A glutamate at the start of a helix was the most distinctive residue at this site on the target, a bacterial HTH hxlR-type domain-containing protein. The starting nanobody cradled it in hydrogen bonds from CDR2, while CDR3 lay against the neighbouring strands. Every structure and binding outcome here was computed, with nothing measured in the lab.

Target: MGKNLPACPVETTLMLISDRWKVLIIRDLLDGTKRFGELKKSVGDISQKVLTANLRSMEECGLLTRKVFPEVPPRVEYTLTETGYSLKPVLDAMMEWGTAYKQKSSN

Starting nanobody: AVQLQASGGGFVQPGGSLRLSCAASGFTFSSYSMGWFRQAPGKEREFVSAIGDSGIYTYYADSVKGRFTISRDNSKNTVYLQMNSLRAEDTATYYCAANEGFTKTLRSYDYWGQGTQVTVSS

Folding the sequences together gives this model.
């Protein structure tokens, strides 16, 4: 995935965050490290299977890290990498545009 | 074996400055975020500052914001903490730490140095 990036920079960004779930996961990790259950609750209507698949994909792409702590039961935490955190301006722009769009649709 | 060697601590008057260094070996330094933490006697270790693997993004604890500056030199495998306008409450052992994720969370850090003492005398 990372070696054969598209020529278009916008397409490169889409390859990393084209799934709505990935953007929401980044949003919820911008303020710090989270456990799986915290993410499932904050992201909303997402199944455990879909959340697991998205977190794995994002880890493989270098957007976040997963860490298992030797507690009983084991504690699993997710943290953005610097690369993942650097998407914040993109998310901010999406939020700004979406807010304006919703206002026009609702009066 | 991974080693993080912190240095540059010492005794300083309030209002003074110190520069801490942390030399790293045994891992690919340019792939890790670096952090500084501190611990005063009888208190829990607390977050001070962190810097991402490229050096572009940083975190600062509110108590040090505007006074401390974290930086790194990937060619020397070293992270720095410039501490200005030092106060008595900055007295602590300062530890550098390394982690692949960019975070303020102490338990996320995999590798730790043995620390360097900073003493600010009122």
């Amino acid at each position: 995935m990372g070696k054969n990036l598209p020529a278009c920079p916008v397409e490169t960004t889409l390859m990393l965050i084209s799934d709505r779930w990935k953007v929401l996961i980044i949003r919820d990790l911008l303020d710090g490290t989270k456990r799986f259950g915290e993410l499932k609750k904050s992201v909303g209507d997402i199944s455990q299977k879909v959340l697991t698949a998205n977190l794995r994909s994002m880890e493989e792409c270098g957007l976040l890290t997963r860490k298992v702590f030797p507690e009983v039961p084991p504690r699993v935490e997710y943290t953005l990498t610097e690369t993942g955190y650097s998407l914040k301006p993109v998310l901010d722009a999406m939020m700004e545009w979406g807010t304006a769009y919703k206002q026009k649709s609702s009066n | 074996a991974v080693q993080l060697q912190a240095s540059g601590g010492g005794f300083v008057q309030p209002g003074g400055s110190l520069r801490l260094s942390c030399a790293a070996s045994g891992f690919t330094f340019s792939s890790y975020s670096m952090g500084w933490f501190r611990q005063a006697p009888g208190k829990e270790r607390e977050f001070v500052s962190a810097i991402g693997d490229s050096g572009i993004y940083t975190y600062y604890a509110d108590s040090v914001k505007g006074r401390f500056t974290i930086s790194r030199d990937n060619s020397k495998n070293t992270v720095y903490l410039q501490m200005n306008s030092l106060r008595a409450e900055d007295t602590a052992t300062y530890y550098c730490a390394a982690n692949e994720g960019f975070t303020k969370t102490l338990r996320s850090y995999d590798y730790w140095g043995q620390g360097t003492q900073v003493t600010v005398s009122s």

Each candidate was made from, and compared with, the reference, meaning the best design up to that point. All mutations were in the nanobody.

## Candidate 1: CDR2 glycines

G52Y, G55R and I56Y replaced two glycines that grazed target Glu82 and an isoleucine with a backbone hydrogen bond to it. Predicted binding was far weaker, and no reliable pose emerged. Glycine permits tight turns and close approaches, so the added bulk may have distorted the loop around the glutamate.

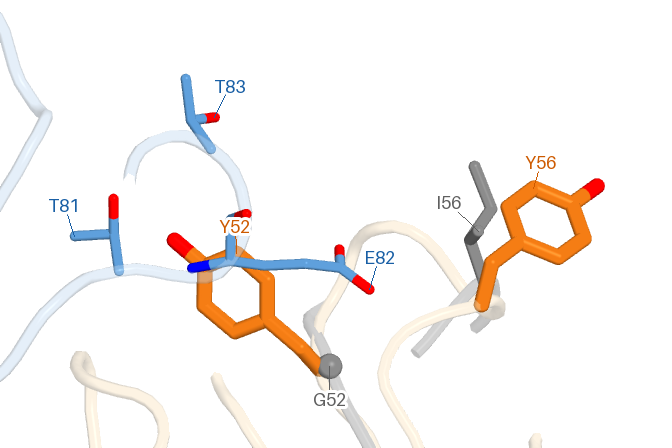
I56Y and G52Y are overlaid on the reference pose, with old side chains in gray, new ones in orange, and target Thr81, Glu82 and Thr83 in blue. Dashes in these pictures mark polar contacts in a single prediction; some don't hold up in repeat predictions, and the text doesn't count them.

## Candidate 2: Positions 99 and 102

N99D altered an asparagine hydrogen-bonded to target Lys67. Alongside it, F102T replaced a phenylalanine that paired backbones with target Leu80 and rested against target Tyr85. This candidate was far inferior by the score and could not be placed confidently. Aspartate should suit a nearby lysine, making the lost ring the likelier cause.

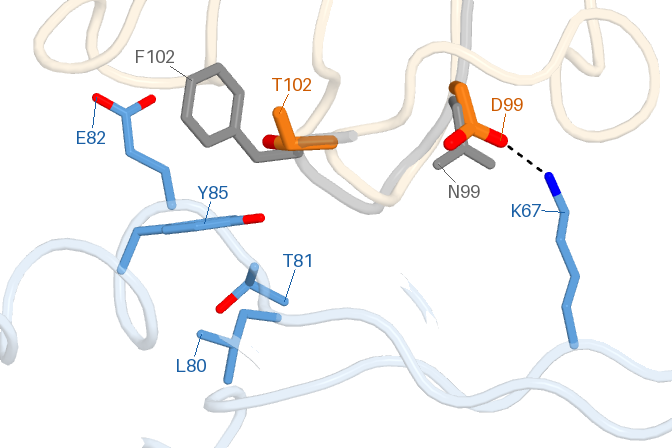
F102T and N99D appear beside target Lys67, Leu80 and Tyr85.

## Candidate 3: Two asparagines

Y57N removed a ring lying against target Glu82, Tyr85 and Ser86, while T103N changed a threonine that hydrogen-bonded to target Thr33 and touched target Thr79. The result was much weaker predicted binding, with an uncertain pose. A small, polar asparagine probably could not cover the helix as tyrosine had, though either mutation could have mattered.

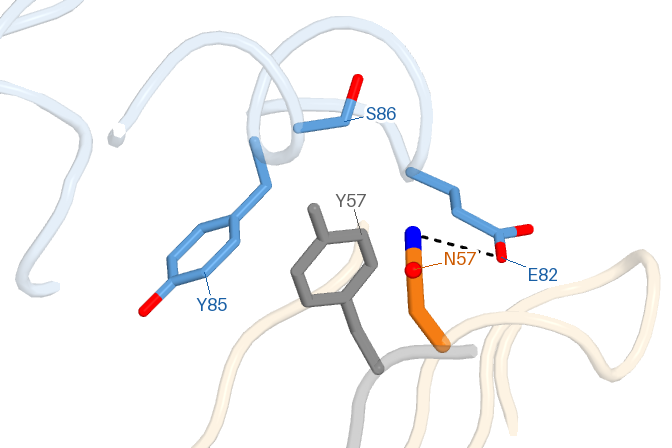
Y57N is shown against target Glu82, Tyr85 and Ser86.

## Candidate 4: Across CDR3

F102L, R107D and S108Y changed the ring on target Tyr85, an arginine salt-bridged to target Glu71, and a serine with a backbone hydrogen bond to target Lys67. Predicted binding weakened sharply, leaving no dependable contacts to inspect. Besides the loss of the ring, placing aspartate near target Glu71 and Glu77 plausibly introduced repulsion.

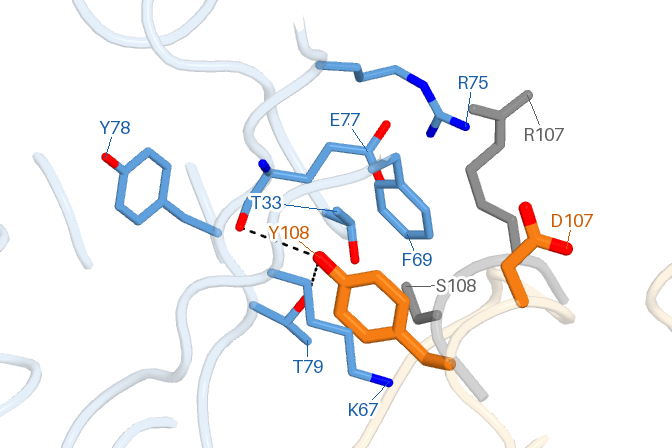
S108Y and R107D are drawn with target Lys67, Phe69, Arg75 and Glu77.

## Candidate 5: Positions 55 and 102

G55H added a side chain where glycine had brushed target Glu82, and F102M replaced the ring beside target Tyr85. The pair was inferior by the score, though less drastically than the earlier candidates. Its pose was unresolved. Methionine may have partly replaced the ring's hydrophobic surface, but its effect could not be separated from the histidine's.

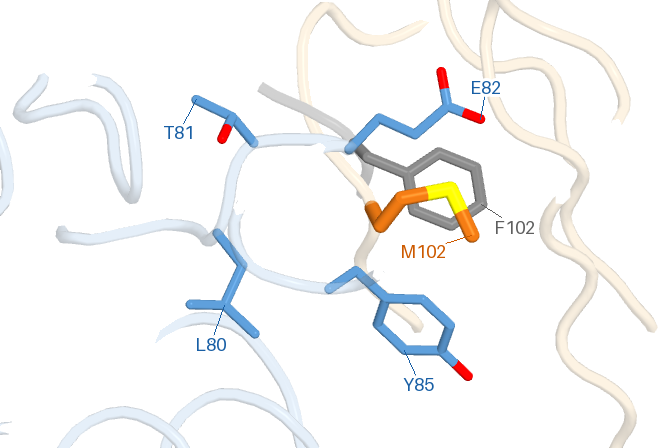
F102M sits near target Leu80, Glu82 and Tyr85.

## Candidate 6: Polar to hydrophobic

T103L and R107M removed the groups that had hydrogen-bonded to target Thr33 and formed a salt bridge with target Glu71, respectively. Binding was predicted to be far weaker. No trustworthy pose showed why, but the new side chains may have given up polar contacts without fitting closely enough to compensate.

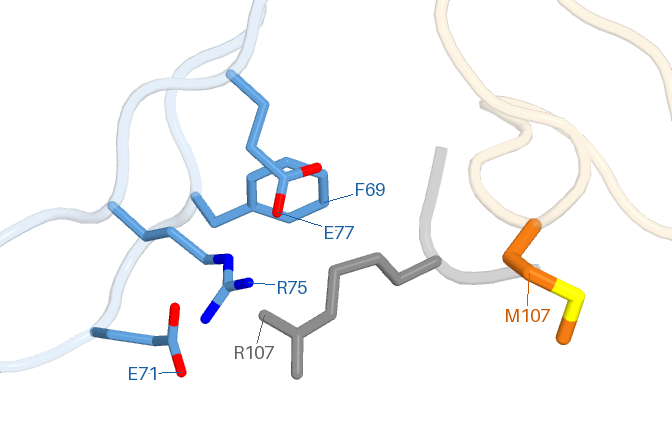
R107M is superimposed on the reference pose near target Phe69, Glu71, Arg75 and Glu77.

## Candidate 7: Two amides

I56N changed a residue with a backbone hydrogen bond to target Glu82, and T103Q lengthened one touching target Thr33 and Thr79. By the score this was greatly inferior, and the nanobody's placement was uncertain. Both original side chains branched close to the backbone, so they may have helped hold their loops in shape.

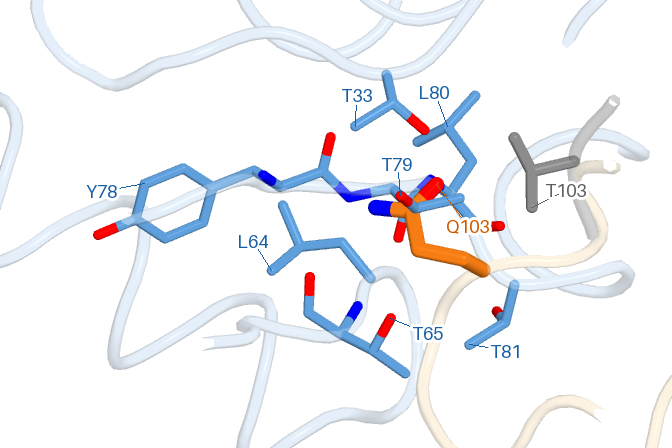
T103Q is laid onto the reference pose beside target Thr33 and Thr79.

## Candidate 8: Moving tyrosines

Y57N and Y59V removed two rings that contacted target Tyr85, while S108Y enlarged the serine beside target Lys67. Predicted binding came out much weaker, without a credible pose. Stripping aromatic cover from the helix was a plausible cause, although the new tyrosine might also have crowded the strands.

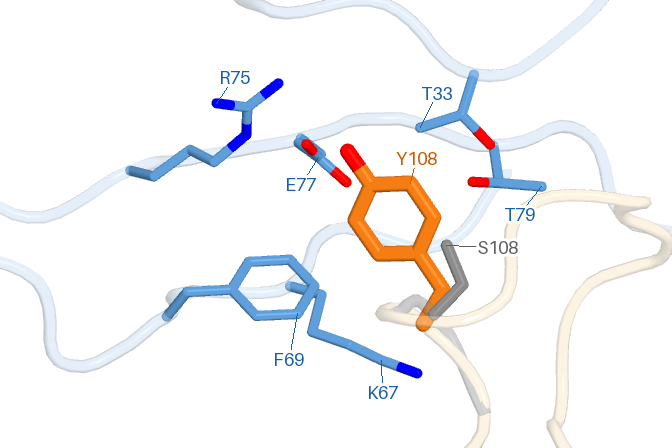
S108Y is overlaid on the reference pose among target Thr33, Lys67 and Phe69.

## Candidate 9: Across CDR2

G52Y enlarged a glycine that skimmed target Glu82, and Y57D and Y59M replaced the tyrosines on target Tyr85. The combination proved far inferior by the score and gave no reliable structure of the complex. An aspartate facing target Glu82 could have added charge repulsion to the loss of packing.

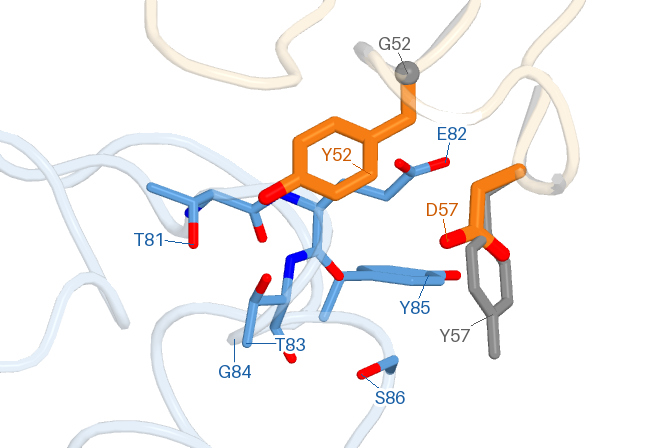
Y57D and G52Y are mapped onto the reference pose by target Glu82, Tyr85 and Ser86.

## Candidate 10: Rings to branched chains

Y57I and F102L exchanged two rings touching target Tyr85 for aliphatic side chains, and S108D altered the serine hydrogen-bonded to target Lys67. Much weaker binding was predicted, and the pose remained doubtful. The helix may have needed broad, flat partners beyond simple hydrophobicity, though the added acid confounded that reading.

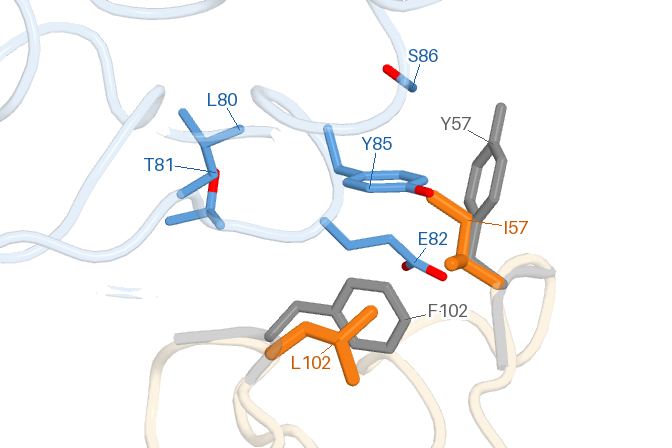
F102L and Y57I are superimposed on the reference pose with target Leu80, Glu82 and Tyr85.

## Candidate 11: Positions 105, 107 and 108

T105I, R107Y and S108L came together. Binder Thr105 had rested on target Thr33, and binder Ser108 had made a backbone hydrogen bond with target Lys67. The arginine had paired with target Glu71 but also lay against the like-charged target Arg75. Predicted binding was stronger, and this candidate replaced the starting design as the reference.

The new tyrosine packed against target Phe69 and Glu77 and hydrogen-bonded to the latter. The leucine kept the backbone bond and reached target Thr33 and Phe69. Better coverage and relief of repulsion probably outweighed the costs: the salt bridge disappeared, binder Ile105 only grazed target Thr33, and binder Thr103 lost its hydrogen bond and packing.

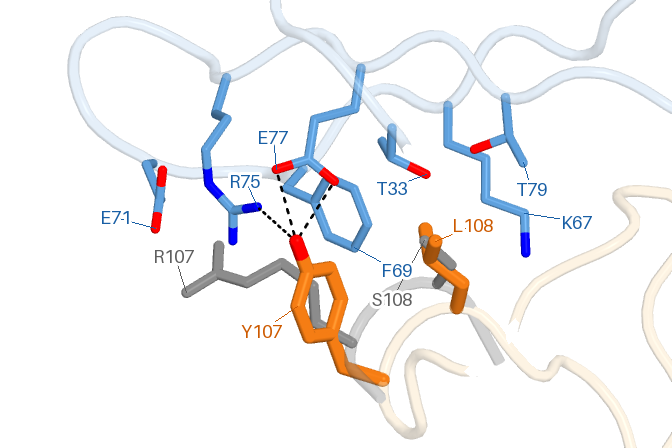
R107Y and S108L are shown with target Thr33, Phe69, Arg75 and Glu77.

## Candidate 12: Basic side chains

G52K and I105H changed residues in faint contact with target Glu82 and Thr33, respectively, while Y107K removed the ring on target Phe69 and Glu77. Against the new reference, this was far inferior by the score and had no convincing pose. Despite the nearby acids, lysine may have crowded CDR2 or restored repulsion with target Arg75.

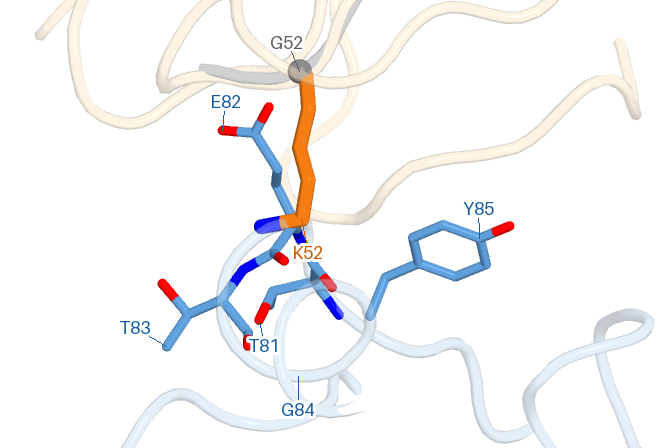
G52K is overlaid on the reference pose near target Thr81, Glu82 and Tyr85.

## Candidate 13: Positions 56 and 59

I56R replaced the isoleucine with a backbone bond to target Glu82. Y59F took the hydroxyl off a tyrosine that, in this reference, only brushed target Tyr85. The pair was superior by the score, and both mutations were carried forward.

Binder Phe59 packed against target Tyr85, while binder Arg56 kept the backbone bond without forming a salt bridge. Closer ring contact may have helped, as might positive charge near the glutamate.

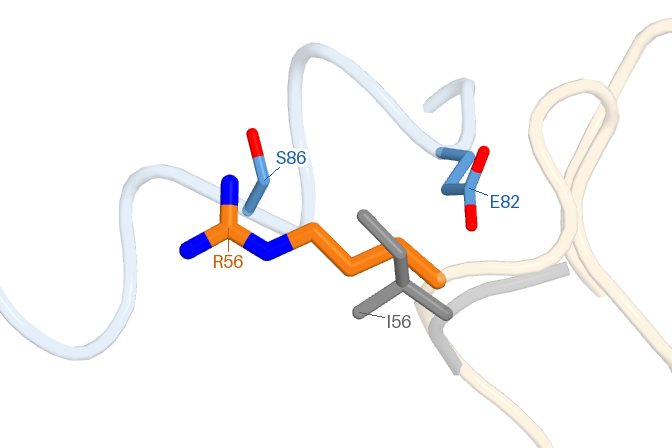
I56R appears alongside target Glu82 and Ser86.

## Candidate 14: Smaller hydrophobic residues

I105V trimmed a residue lightly touching target Thr33, and Y107L replaced the tyrosine on target Phe69 and Glu77. Predicted binding was far weaker, with no secure placement. Leucine offered neither an aromatic face nor a hydroxyl, which made it the more likely culprit.

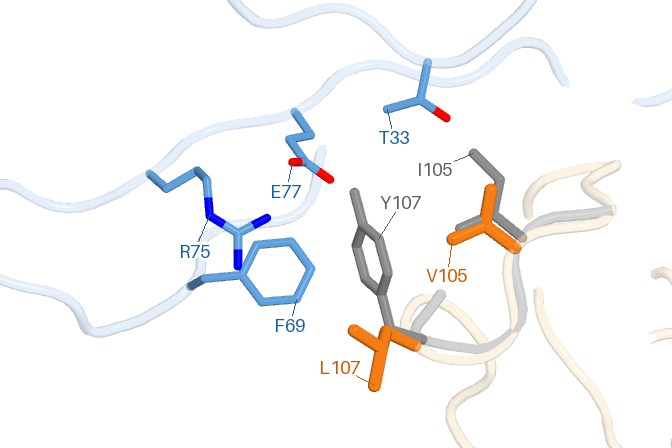
Y107L and I105V are drawn beside target Thr33, Phe69 and Glu77.

## Candidate 15: Positions 107 and 108

Y107R and L108S restored the starting residues where tyrosine and leucine had covered target Thr33, Phe69 and Glu77. This reversal weakened predicted binding.

The arginine formed a salt bridge with target Glu77 but again approached target Arg75. The serine kept only the backbone bond, and binder Thr103 regained contact with target Thr79. Since binder Ile105 stayed in place, the comparison supported the tyrosine and leucine as a pair, probably through their packing on target Phe69.

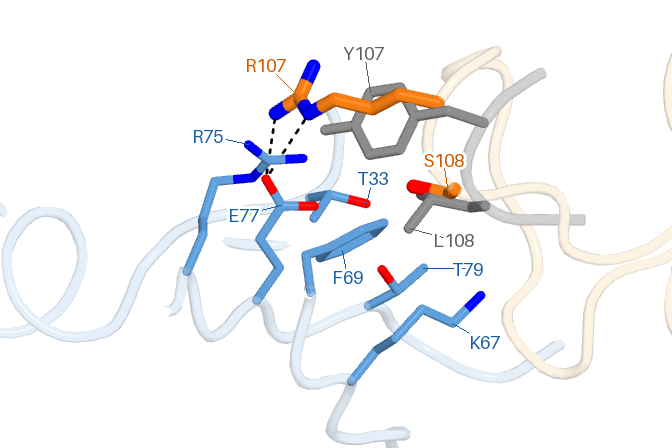
L108S and Y107R are shown among target Lys67, Phe69, Arg75 and Glu77.

## Candidate 16: A hydroxyl and a proline

F59Y returned a hydroxyl to the ring on target Tyr85. L108P replaced the leucine that touched target Thr33 and Phe69 and made a backbone bond with target Lys67. By the score, the candidate was far inferior, and its pose was unreliable. Proline restricts the backbone and lacks an amide hydrogen, so it may have disrupted both bonding and packing.

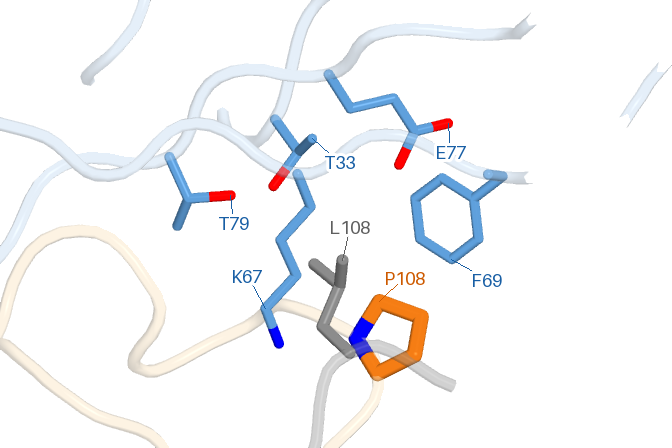
L108P is laid onto the reference pose by target Thr33, Lys67 and Phe69.

## Candidate 17: Positions 57 and 99

Y57F removed the hydroxyl from the ring on target Glu82, Tyr85 and Ser86, and N99D put a charge on the residue hydrogen-bonded to target Lys67. Stronger binding was predicted, making this the reference.

The phenylalanine preserved the tyrosine's contacts, while the aspartate formed a salt bridge with the lysine. That charge pair was the likeliest source of the gain, although neither mutation was tested alone. It also pointed to F102T as the problem in candidate 2, albeit in a different background.

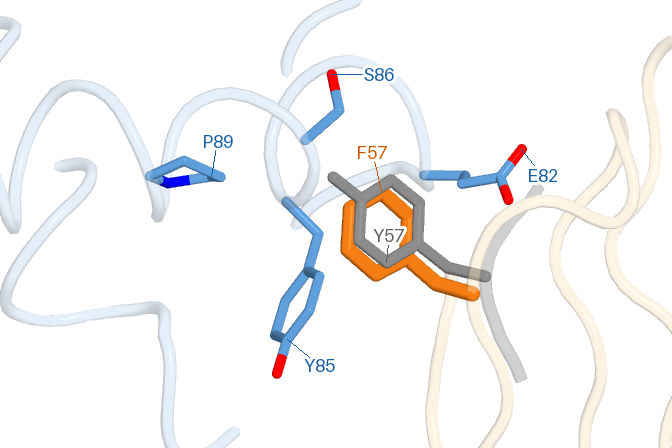
Y57F is displayed with target Glu82, Tyr85, Ser86 and Pro89.

## Candidate 18: Positions 54 and 102

S54N changed a serine that held target Glu82 through backbone and side-chain hydrogen bonds. F102S removed the ring lying against target Thr81, Glu82 and Tyr85. Predicted binding became much weaker, and no clear pose was found. Serine probably left the ring's space unfilled, while asparagine may have disturbed the bonds around the glutamate.

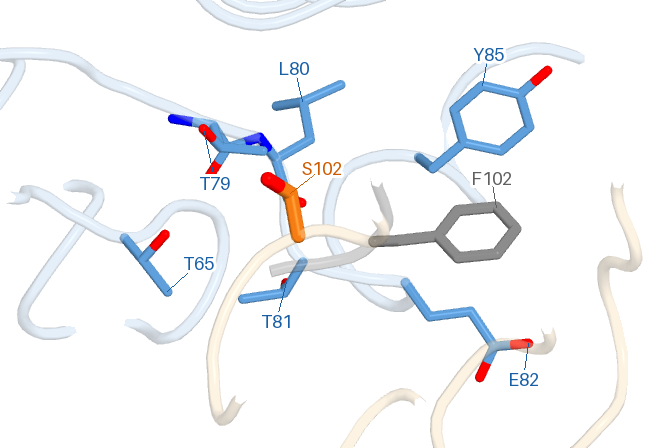
F102S is superimposed on the reference pose near target Leu80, Thr81, Glu82 and Tyr85.

## The resulting design

Candidate 17 was the best overall, carrying I56R, Y57F, Y59F, N99D, T105I, R107Y and S108L. Its predicted binding was far stronger than that of the starting nanobody, although confidence in the modelled interface was only moderate.

Final nanobody: AVQLQASGGGFVQPGGSLRLSCAASGFTFSSYSMGWFRQAPGKEREFVSAIGDSGRFTFYADSVKGRFTISRDNSKNTVYLQMNSLRAEDTATYYCAADEGFTKILYLYDYWGQGTQVTVSS

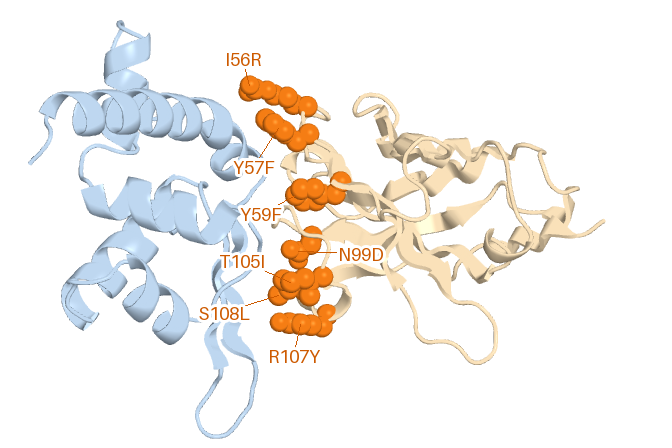
The whole final complex is shown with the target in pale blue, the binder in pale orange, and side chains that differ from the start as orange spheres.

At the target's helix, the predictions favored a CDR2 that held target Glu82 through backbone hydrogen bonds at binder positions 53, 54, 56 and 57, aided by the hydroxyl of binder Ser54. They also favored aromatic rings at binder positions 57, 59 and 102 around target Tyr85, with the last pairing backbones with target Leu80. Every candidate that replaced binder Phe102 was inferior, though each carried other mutations too.

Along the strands, the preferred binder had aspartates at 99 and 110 for target Lys67, tyrosine at 107 for target Phe69 and Glu77, and leucine at 108 for target Thr33 and Phe69. Binder Ile105 also packed against target Thr33 in the final model. Judging from these combined mutations, the predictions argued against bulk at binder glycines 52 and 55, non-aromatic replacements for the rings, a charged or aliphatic side chain at 107, and proline at 108.